# Antibody Fv variants against a RelE/ParE family toxin

The target is a RelE/ParE family toxin from a type II toxin-antitoxin system of Betaproteobacteria. Its site is mostly helical and mixes arginines and glutamates with hydrophobic side chains.

Target sequence: MPRLIVTERAVEGLERCRRFLSRKAPEAARRAAQIISQQLLHLEKTPAIGRPVDGPPELRELVIPFGDSGYVALYLHDTNDDTVYVLAFRHQHEAGY

Starting Fv: VH: QVQLVQSGAEVKKPGASVKVSCKASGYTFDDYYMHWVRQAPGQGLEWMGYILFLMSLPNYHQNFKDRVTMTRDTSISTAYMELSRLRSDDTAVYYCARASASDEYGDALAPWGQGTTVTVSS VL: DIVMSQSPSSLSASVGDRVTITCKSSQSLLDSDDGDNLLAWYQQKPGKSPKLLIYWASTRASGVPDRFSGSGSGTDFTLTISSLQPEDFATYYCQQTNFSPTFGQGTKLEIK

This is the structural model for those sequences.
């Protein structure tokens, strides 16, 4: 199984999303965090589950449904060191990472 | 009522590891984050990291990321920080400090544990 | 890292004085979503752990006397003690509370 590493930019996205949802719906924020954690950790088992995106080969997005929208994680699986890098994270309605 | 009680002082040799515990009481452990902060003698506060609780994913400061491991045991409301390959400049007081997962204190740290003195000497 | 710079490094003052400590960050701490500044102030007495005084730059934590106040926005912040008391002898730290938080180097306040 590949290792999972969350980069500093991805942590920034995760914390931004947590703060936003926590202010509007604290109990939903707890549930969102659980779902996000489960989906990101699933990349250790199935690193190809996300959709390919334009750019470097291996670059993928994991769509994480939640409520009437969801979240998106940008990641890649580096087969040279058998590591999945979560590179960025955002809410689905944000303009970008 | 809310308390963070840390394990006792440690004396270690260079190259060893230390594991500091922080037992929480008086609140719902799973609703808060635990940060670790150290303070070398006569120096300021240095943030080391925390675990994104519900994601089981660490966020470590770059200075510690290759030597630190932070874990939690929710069944006994206890957080742990382990620092490996100790050097003499790791001599410090190590604190655990709580942050809300909700917007209660703007992600500020309250309360703090009493501190654990770790001395690294030959 | 967001660099936090405090001024002064130390100062001495008398009981009853108004004391001002400044904190500057290398980038804005203003949260564009909520308009809150992600900055906290802590008090640490010798041999004790830090105690939260102020969060969101200007909100007093529970139990903190109203002689302590915080102000500022963006990159420039100030902690003010309006009438210094003997128990206010301590070192004061600012902290940015964004992701990967960092502290200022501290300001030691001595009472004459």
């Amino acid at each position: 199984m590949p290792r999972l590493i969350v980069t500093e930019r991805a942590v920034e996205g995760l914390e931004r999303c947590r703060r936003f949802l926590s202010r509007k719906a604290p109990e939903a924020a707890r549930r969102a965090a659980q779902i996000i954690s489960q989906q990101l950790l699933h990349l250790e088992k199935t690193p190809a589950i996300g959709r390919p995106v334009d750019g470097p080969p291996e670059l993928r997005e994991l769509v994480i449904p939640f409520g009437d929208s969801g979240y998106v994680a940008l990641y890649l699986h580096d087969t040279n060191d058998d590591t999945v890098y979560v590179l960025a994270f955002r809410h689905q309605h944000e303009a970008g990472y | 009522q809310v308390q963070l009680v840390q394990s006792g002082a440690e004396v270690k040799k260079p190259g060893a590891s230390v594991k500091v515990s922080c037992k929480a009481s008086g609140y719902t452990f799973d609703d808060y984050y635990m940060h670790w902060v150290r303070q070398a003698p006569g120096q300021g506060l240095e943030w080391m990291g925390y675990i994104l609780f519900l994601m089981s994913l660490p966020n470590y400061h770059q200075n510690f990321k290759d030597r630190v491991t932070m874990t939690r045991d929710t069944s006994i409301s206890t957080a742990y920080m382990e620092l490996s390959r100790l050097r003499s400049d790791d001599t410090a007081v190590y604190y655990c400090a709580r942050a809300s997962a909700s917007d209660e204190y703007g992600d500020a740290l309250a309360p703090w544990g009493q501190g654990t003195t770790v001395t690294v000497s030959s | 890292d967001i660099v936090m710079s405090q001024s002064p490094s130390s100062l001495s003052a008398s009981v009853g004085d108004r004391v001002t400590i400044t904190c500057k960050s290398s980038q804005s701490l203003l949260d564009s979503d909520d308009g809150d500044n992600l900055l906290a102030w802590y008090q640490q007495k010798p041999g004790k752990s830090p105690k939260l005084l102020i969060y969101w730059a200007s909100t007093r934590a529970s139990g903190v006397p109203d002689r302590f106040s915080g102000s500022g926005s963006g990159t420039d912040f100030t902690l003010t003690i309006s009438s210094l008391q003997p128990e206010d002898f301590a070192t004061y730290y600012c902290q940015q509370t964004n992701f990967s938080p960092t502290f200022g180097q501290g300001t030691k306040l001595e009472i004459k």

Numbering is sequential along each chain and follows no antibody scheme. All structures and binding effects, however plausible, are computed rather than measured. Each design is built from and compared with the reference, the best design so far.

## Heavy-chain L52F/L57R/S100F

Heavy-chain L52F/L57R/S100F greatly underperforms in silico. In the starting Fv, Leu57 rests against target Val6, Leu52 grazes target Leu14 and Glu15, and Ser100 brushes target Arg18. Added bulk or a charge beside valine may be unfavorable, but the variant has no reliable pose to show which.

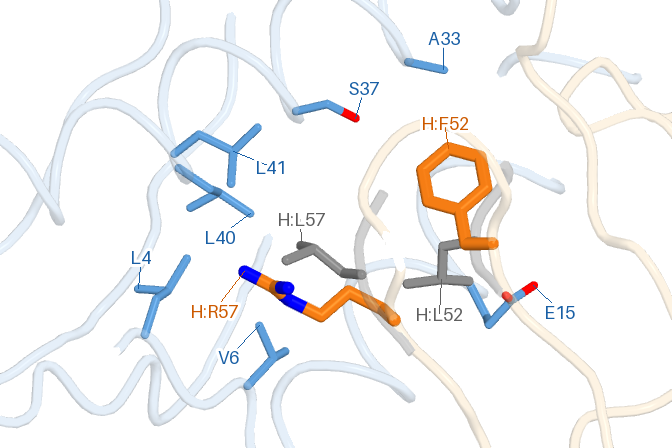
Heavy-chain L52F/L57R, with old side chains in gray, new ones in orange, and target residues including Val6, Glu15 and Ala33 in blue. Only one of the repeated predictions is pictured each time, with dashes for its possible hydrogen bonds; only those that persist from model to model count as bonds in the text.

## Heavy-chain D30I

Heavy-chain D30I is expected to reduce affinity. Asp30 hydrogen-bonds to target Arg30 through its backbone, as isoleucine could in principle. The new pose is uncertain, but losing a negative charge near the arginine is a plausible cost.

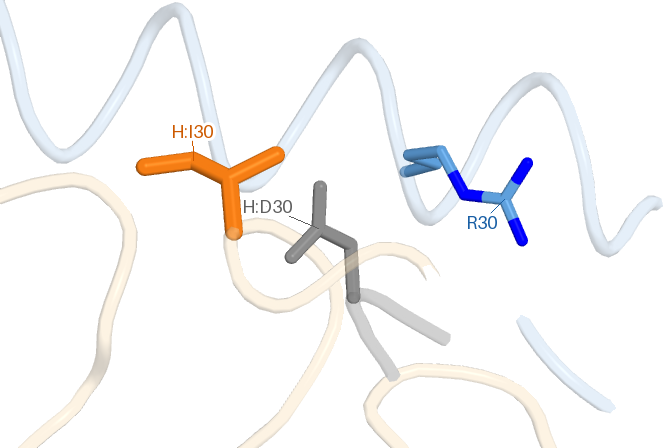
Heavy-chain D30I beside target Arg30.

## Light-chain D34Y

Light-chain D34Y leaves predicted affinity about unchanged and is not retained. Asp34 lies against target Arg23 and forms a salt bridge with it, whereas Tyr34 contacts both Arg23 and target Phe20. The added aromatic packing may offset the lost charge pair.

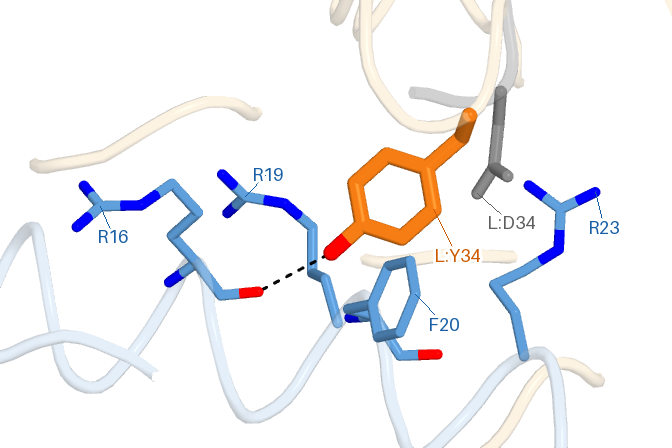
Light-chain D34Y with target Arg16, Arg19, Phe20 and Arg23.

## Heavy-chain D31V

With heavy-chain D31V, predicted affinity decreases sharply. Asp31 forms a salt bridge with target Arg30 that valine cannot make. This loss probably matters, although the variant cannot be placed confidently on the target.

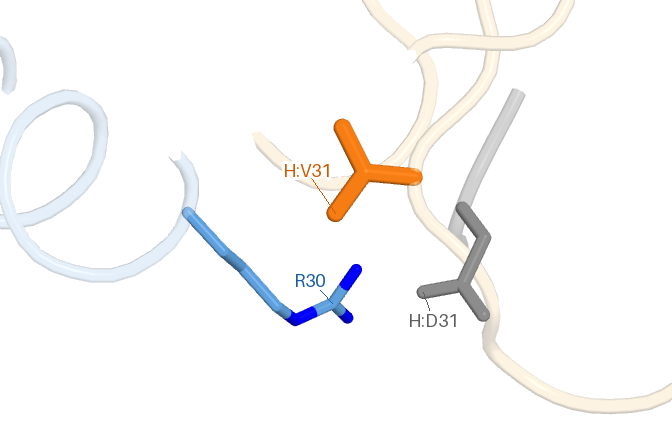
Heavy-chain D31V, overlaid on the reference pose, with target Arg30.

## Heavy-chain L52F/L57D and light-chain D31T

Combining heavy-chain L52F/L57D with light-chain D31T gives a much poorer predicted binder. Light-chain Asp31 has no persistent target contact, while heavy-chain Leu57 meets target Val6. As with arginine earlier, a charge may suit this nonpolar spot badly, but the pose is unresolved and the mutations cannot be separated.

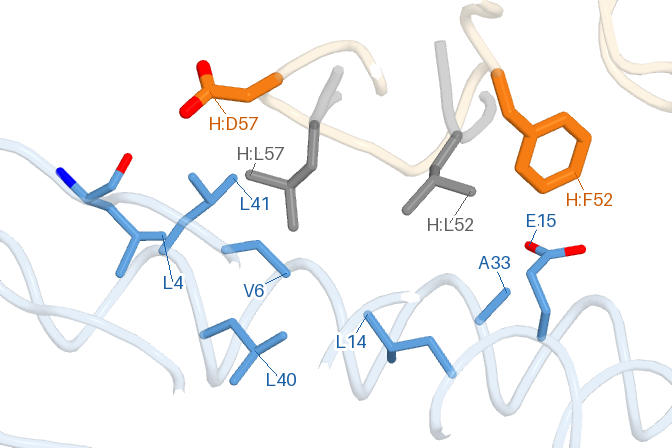
Heavy-chain L52F/L57D, overlaid on the reference pose, with target residues including Val6, Leu14 and Glu15.

## Heavy-chain Y50R/M55D and light-chain F99W

Heavy-chain Y50R/M55D with light-chain F99W is predicted to be harmful. In the reference, Tyr50 hydrogen-bonds to target Glu15, Met55 nestles against target Leu14, Ile36 and Ser37, and Phe99 lies along target Glu12 and Glu15. No dependable pose emerges. Aspartate in methionine's largely hydrophobic setting is one possible cause.

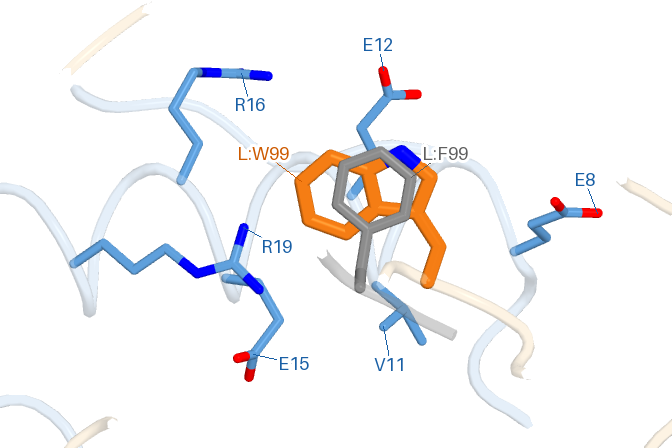
Light-chain F99W with target residues including Glu8, Val11, Glu12 and Glu15.

## Heavy-chain L52F

On its own, heavy-chain L52F underperforms in silico. Leucine's marginal contacts with target Leu14 and Glu15 give way to phenylalanine packing against target Ala33, which does not explain the decline. The mutation may have contributed to both earlier losses in which it appears.

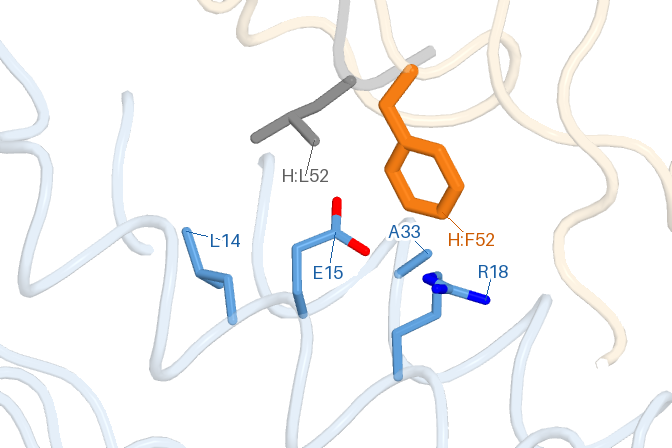
Heavy-chain L52F with target Leu14, Glu15, Arg18 and Ala33.

## Heavy-chain L54T

Heavy-chain L54T is expected to reduce affinity substantially. Leu54 covers target Arg30, Ala33 and Gln34 along a helix. The shorter, more polar threonine probably cannot fill this surface, though its placement is uncertain.

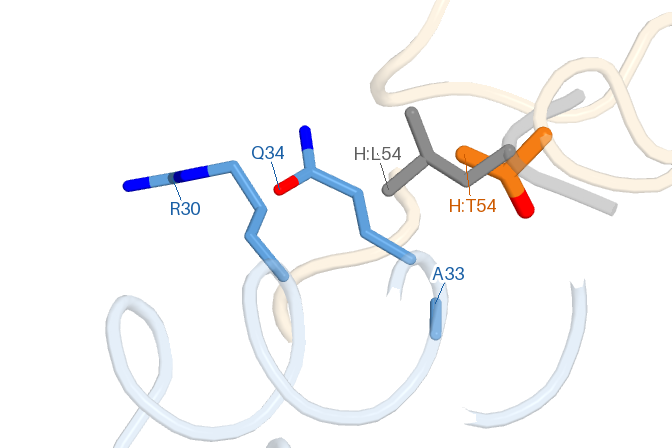
Heavy-chain L54T with target Arg30, Ala33 and Gln34.

## Light-chain D34N

Light-chain D34N is a far better predicted binder and becomes the reference. Asn34 gives up the salt bridge to target Arg23 but still rests against it, and hydrogen-bonds to the backbone of target Arg19. Unlike aspartate, its amide can donate to a backbone carbonyl, a bond that tyrosine does not make here and that may explain the gain.

Elsewhere, light-chain Asp33, Leu38 and Phe99 gain contacts with target Phe20, Arg19 and Glu8, respectively. Phe99 loses target Glu15, and heavy-chain Leu57 loses target Val6.

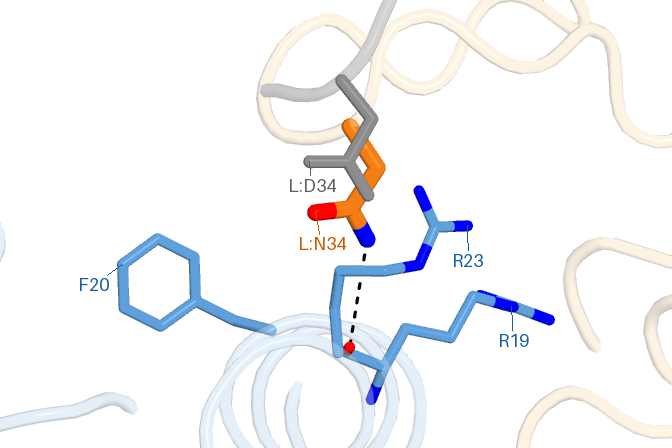
Light-chain D34N with target Arg19, Phe20 and Arg23.

## Light-chain F99R

Predicted affinity decreases with light-chain F99R. Phenylalanine lies against target Glu8 and Glu12, and arginine forms salt bridges with both. However, heavy-chain Tyr33 and Ala101 lose their hydrogen bonds to target Arg18. The new charge pairs apparently do not repay the loss of the ring and these bonds.

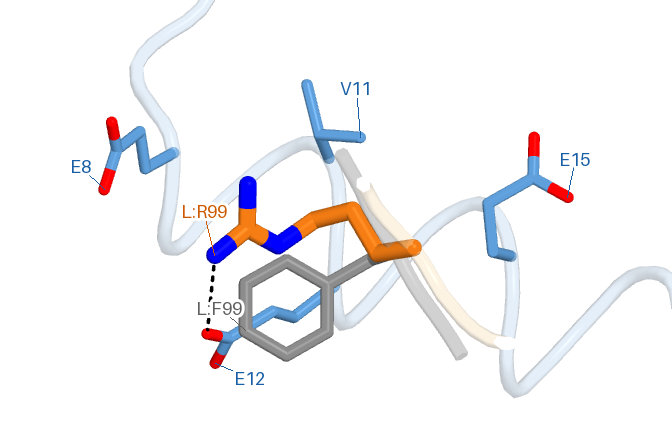
Light-chain F99R with target Glu8, Val11, Glu12 and Glu15.

## Heavy-chain D31Q/D107S and light-chain W56E

Heavy-chain D31Q/D107S with light-chain W56E is predicted to be very harmful. The mutations remove the charges pairing Asp31 with target Arg30 and Asp107 with target Arg18 and Arg19, plus the Trp56 ring against target Arg23. Any of these could matter, and the new binding geometry is unclear.

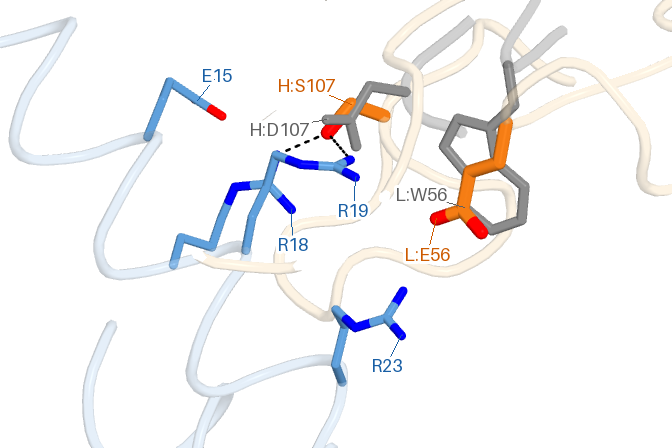
Heavy-chain D107S and light-chain W56E with target Glu15, Arg18, Arg19 and Arg23.

## Heavy-chain P58T and light-chain N98G/S100K

Heavy-chain P58T with light-chain N98G/S100K outperforms the reference in silico, and all three mutations carry forward. Where Ser100 only skims target Glu8 and Val11, Lys100 lies against Glu8 and forms a salt bridge. Gly98 gives up asparagine's hydrogen bonds to target Arg19, and Thr58 just reaches target Val11. Heavy-chain Asp30 also gains a salt bridge with target Arg30. The new charge pairs may outweigh the losses, but no mutation is isolated.

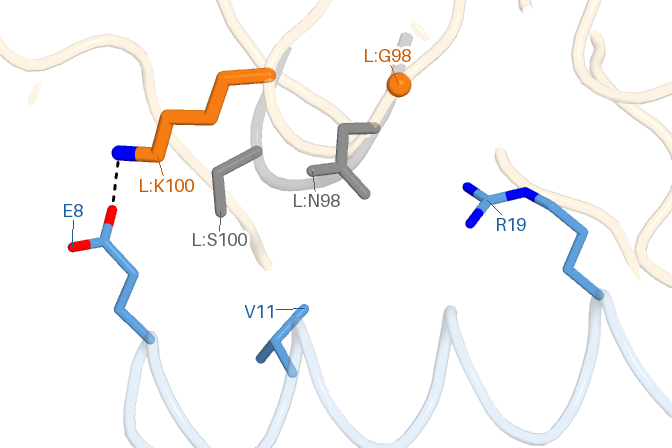
Light-chain N98G/S100K with target Glu8, Val11 and Arg19.

## Heavy-chain L52Y/A99M

Heavy-chain L52Y/A99M is expected to enhance affinity and becomes the reference. Neither replaced residue has a stable target contact at this stage, while Tyr52 lightly touches target Ala33 and Met99 grazes target Arg18. Such slight contacts do not explain the gain. Despite the L52F result, an aromatic ring is evidently tolerated in this setting.

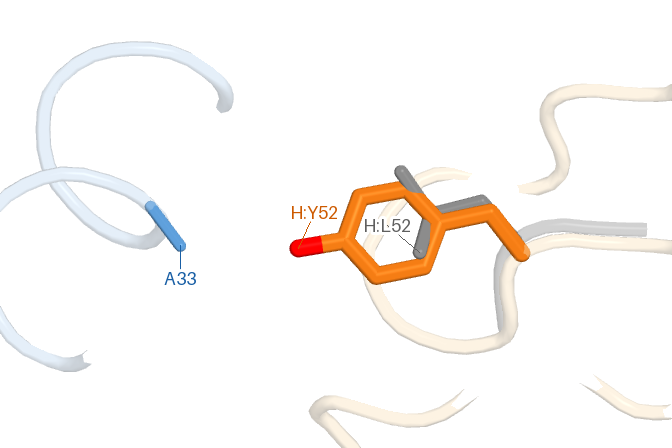
Heavy-chain L52Y beside target Ala33.

## Heavy-chain L57I/M99A/S102T

Heavy-chain L57I/M99A/S102T is predicted to be harmless but offers no advantage, so the reference stands. Ile57 preserves leucine's contacts with target Val6 and Val11, Ala99 no longer reaches the target, and Thr102 remains peripheral. Met99 may be dispensable, unless the other mutations compensate for its removal.

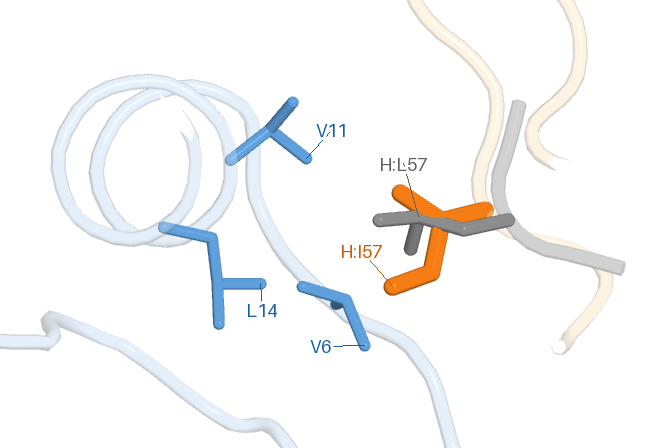
Heavy-chain L57I with target Val6, Val11 and Leu14.

## Light-chain W56P/G98D/F99Y

Light-chain W56P/G98D/F99Y is a far poorer predicted binder. Tyr99 keeps phenylalanine's contacts and Asp98 adds a salt bridge with target Arg19, but Pro56 loses tryptophan's contact with target Arg23. Heavy-chain Asp103 also loses its packing and salt bridge there, so a loosened hold on Arg23 may be responsible.

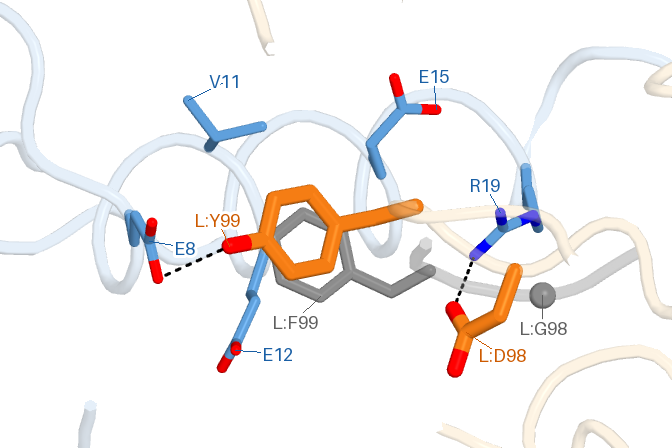
Light-chain G98D/F99Y with target Glu8, Val11, Glu12, Glu15 and Arg19.

## Light-chain L38F/F99W

Light-chain L38F/F99W underperforms in silico. Phe38 still meets target Arg19, and Trp99 still covers target Glu8, Val11, Glu12 and Glu15. However, heavy-chain Asp103 disengages from target Arg23 and light-chain Asp33 from target Phe20, suggesting that the added bulk shifts the interface.

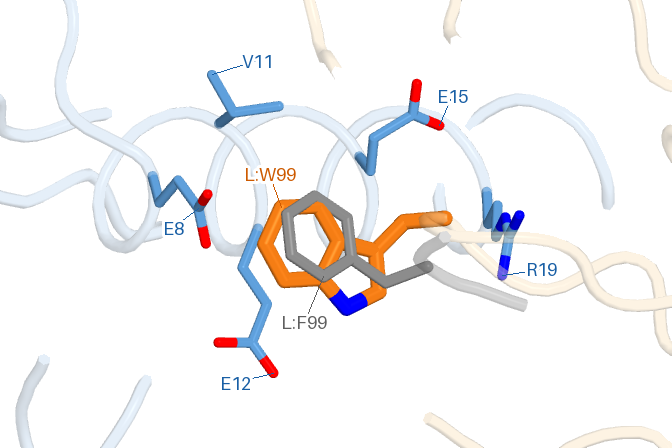
Light-chain F99W with target Glu8, Val11, Glu12, Glu15 and Arg19.

## Heavy-chain L52Y/P58T/A99M and light-chain D34N/N98G/S100K

The best design overall carries these six mutations. It is a far better predicted binder than the starting Fv, with a confidently modelled interface.

Final Fv: VH: QVQLVQSGAEVKKPGASVKVSCKASGYTFDDYYMHWVRQAPGQGLEWMGYIYFLMSLTNYHQNFKDRVTMTRDTSISTAYMELSRLRSDDTAVYYCARMSASDEYGDALAPWGQGTTVTVSS VL: DIVMSQSPSSLSASVGDRVTITCKSSQSLLDSDNGDNLLAWYQQKPGKSPKLLIYWASTRASGVPDRFSGSGSGTDFTLTISSLQPEDFATYYCQQTGFKPTFGQGTKLEIK

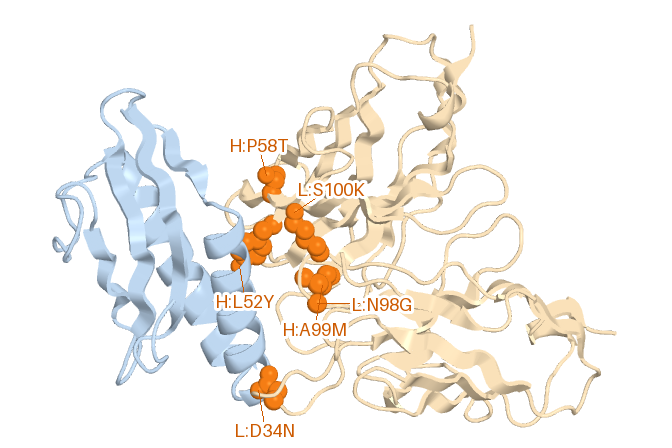
The final complex, with the target in pale blue, the Fv in pale orange and side chains differing from the start as orange spheres.

## What the predictions favor

The predictions favor acidic heavy-chain residues facing the target's arginines: Asp103 at Arg23, and Asp107 at Arg18 and Arg19. Heavy-chain Asp30 and Asp31 are also preferred to the hydrophobic replacements tried, although neither is a main contact in the final model.

Heavy-chain Leu54, Met55 and Leu57 supply hydrophobic packing around target Ala33, Leu40 and Val6, while heavy-chain Tyr33 and Tyr50 hydrogen-bond to target Arg18 and Glu15. The favored light-chain residues are a neutral amide at 34 for the target's Arg19 backbone, Trp56 against target Arg23, Phe99 along the glutamate-rich helix and possibly Lys100 beside target Glu8.

The predictions disfavor threonine at heavy-chain 54 and arginine at light-chain 99. Less directly, combined mutations argue against charges at heavy-chain 55 and 57, extra bulk at light-chain 38 and 99, and loss of packing around target Arg23. A new salt bridge does not ensure higher predicted affinity when existing contacts are lost with it.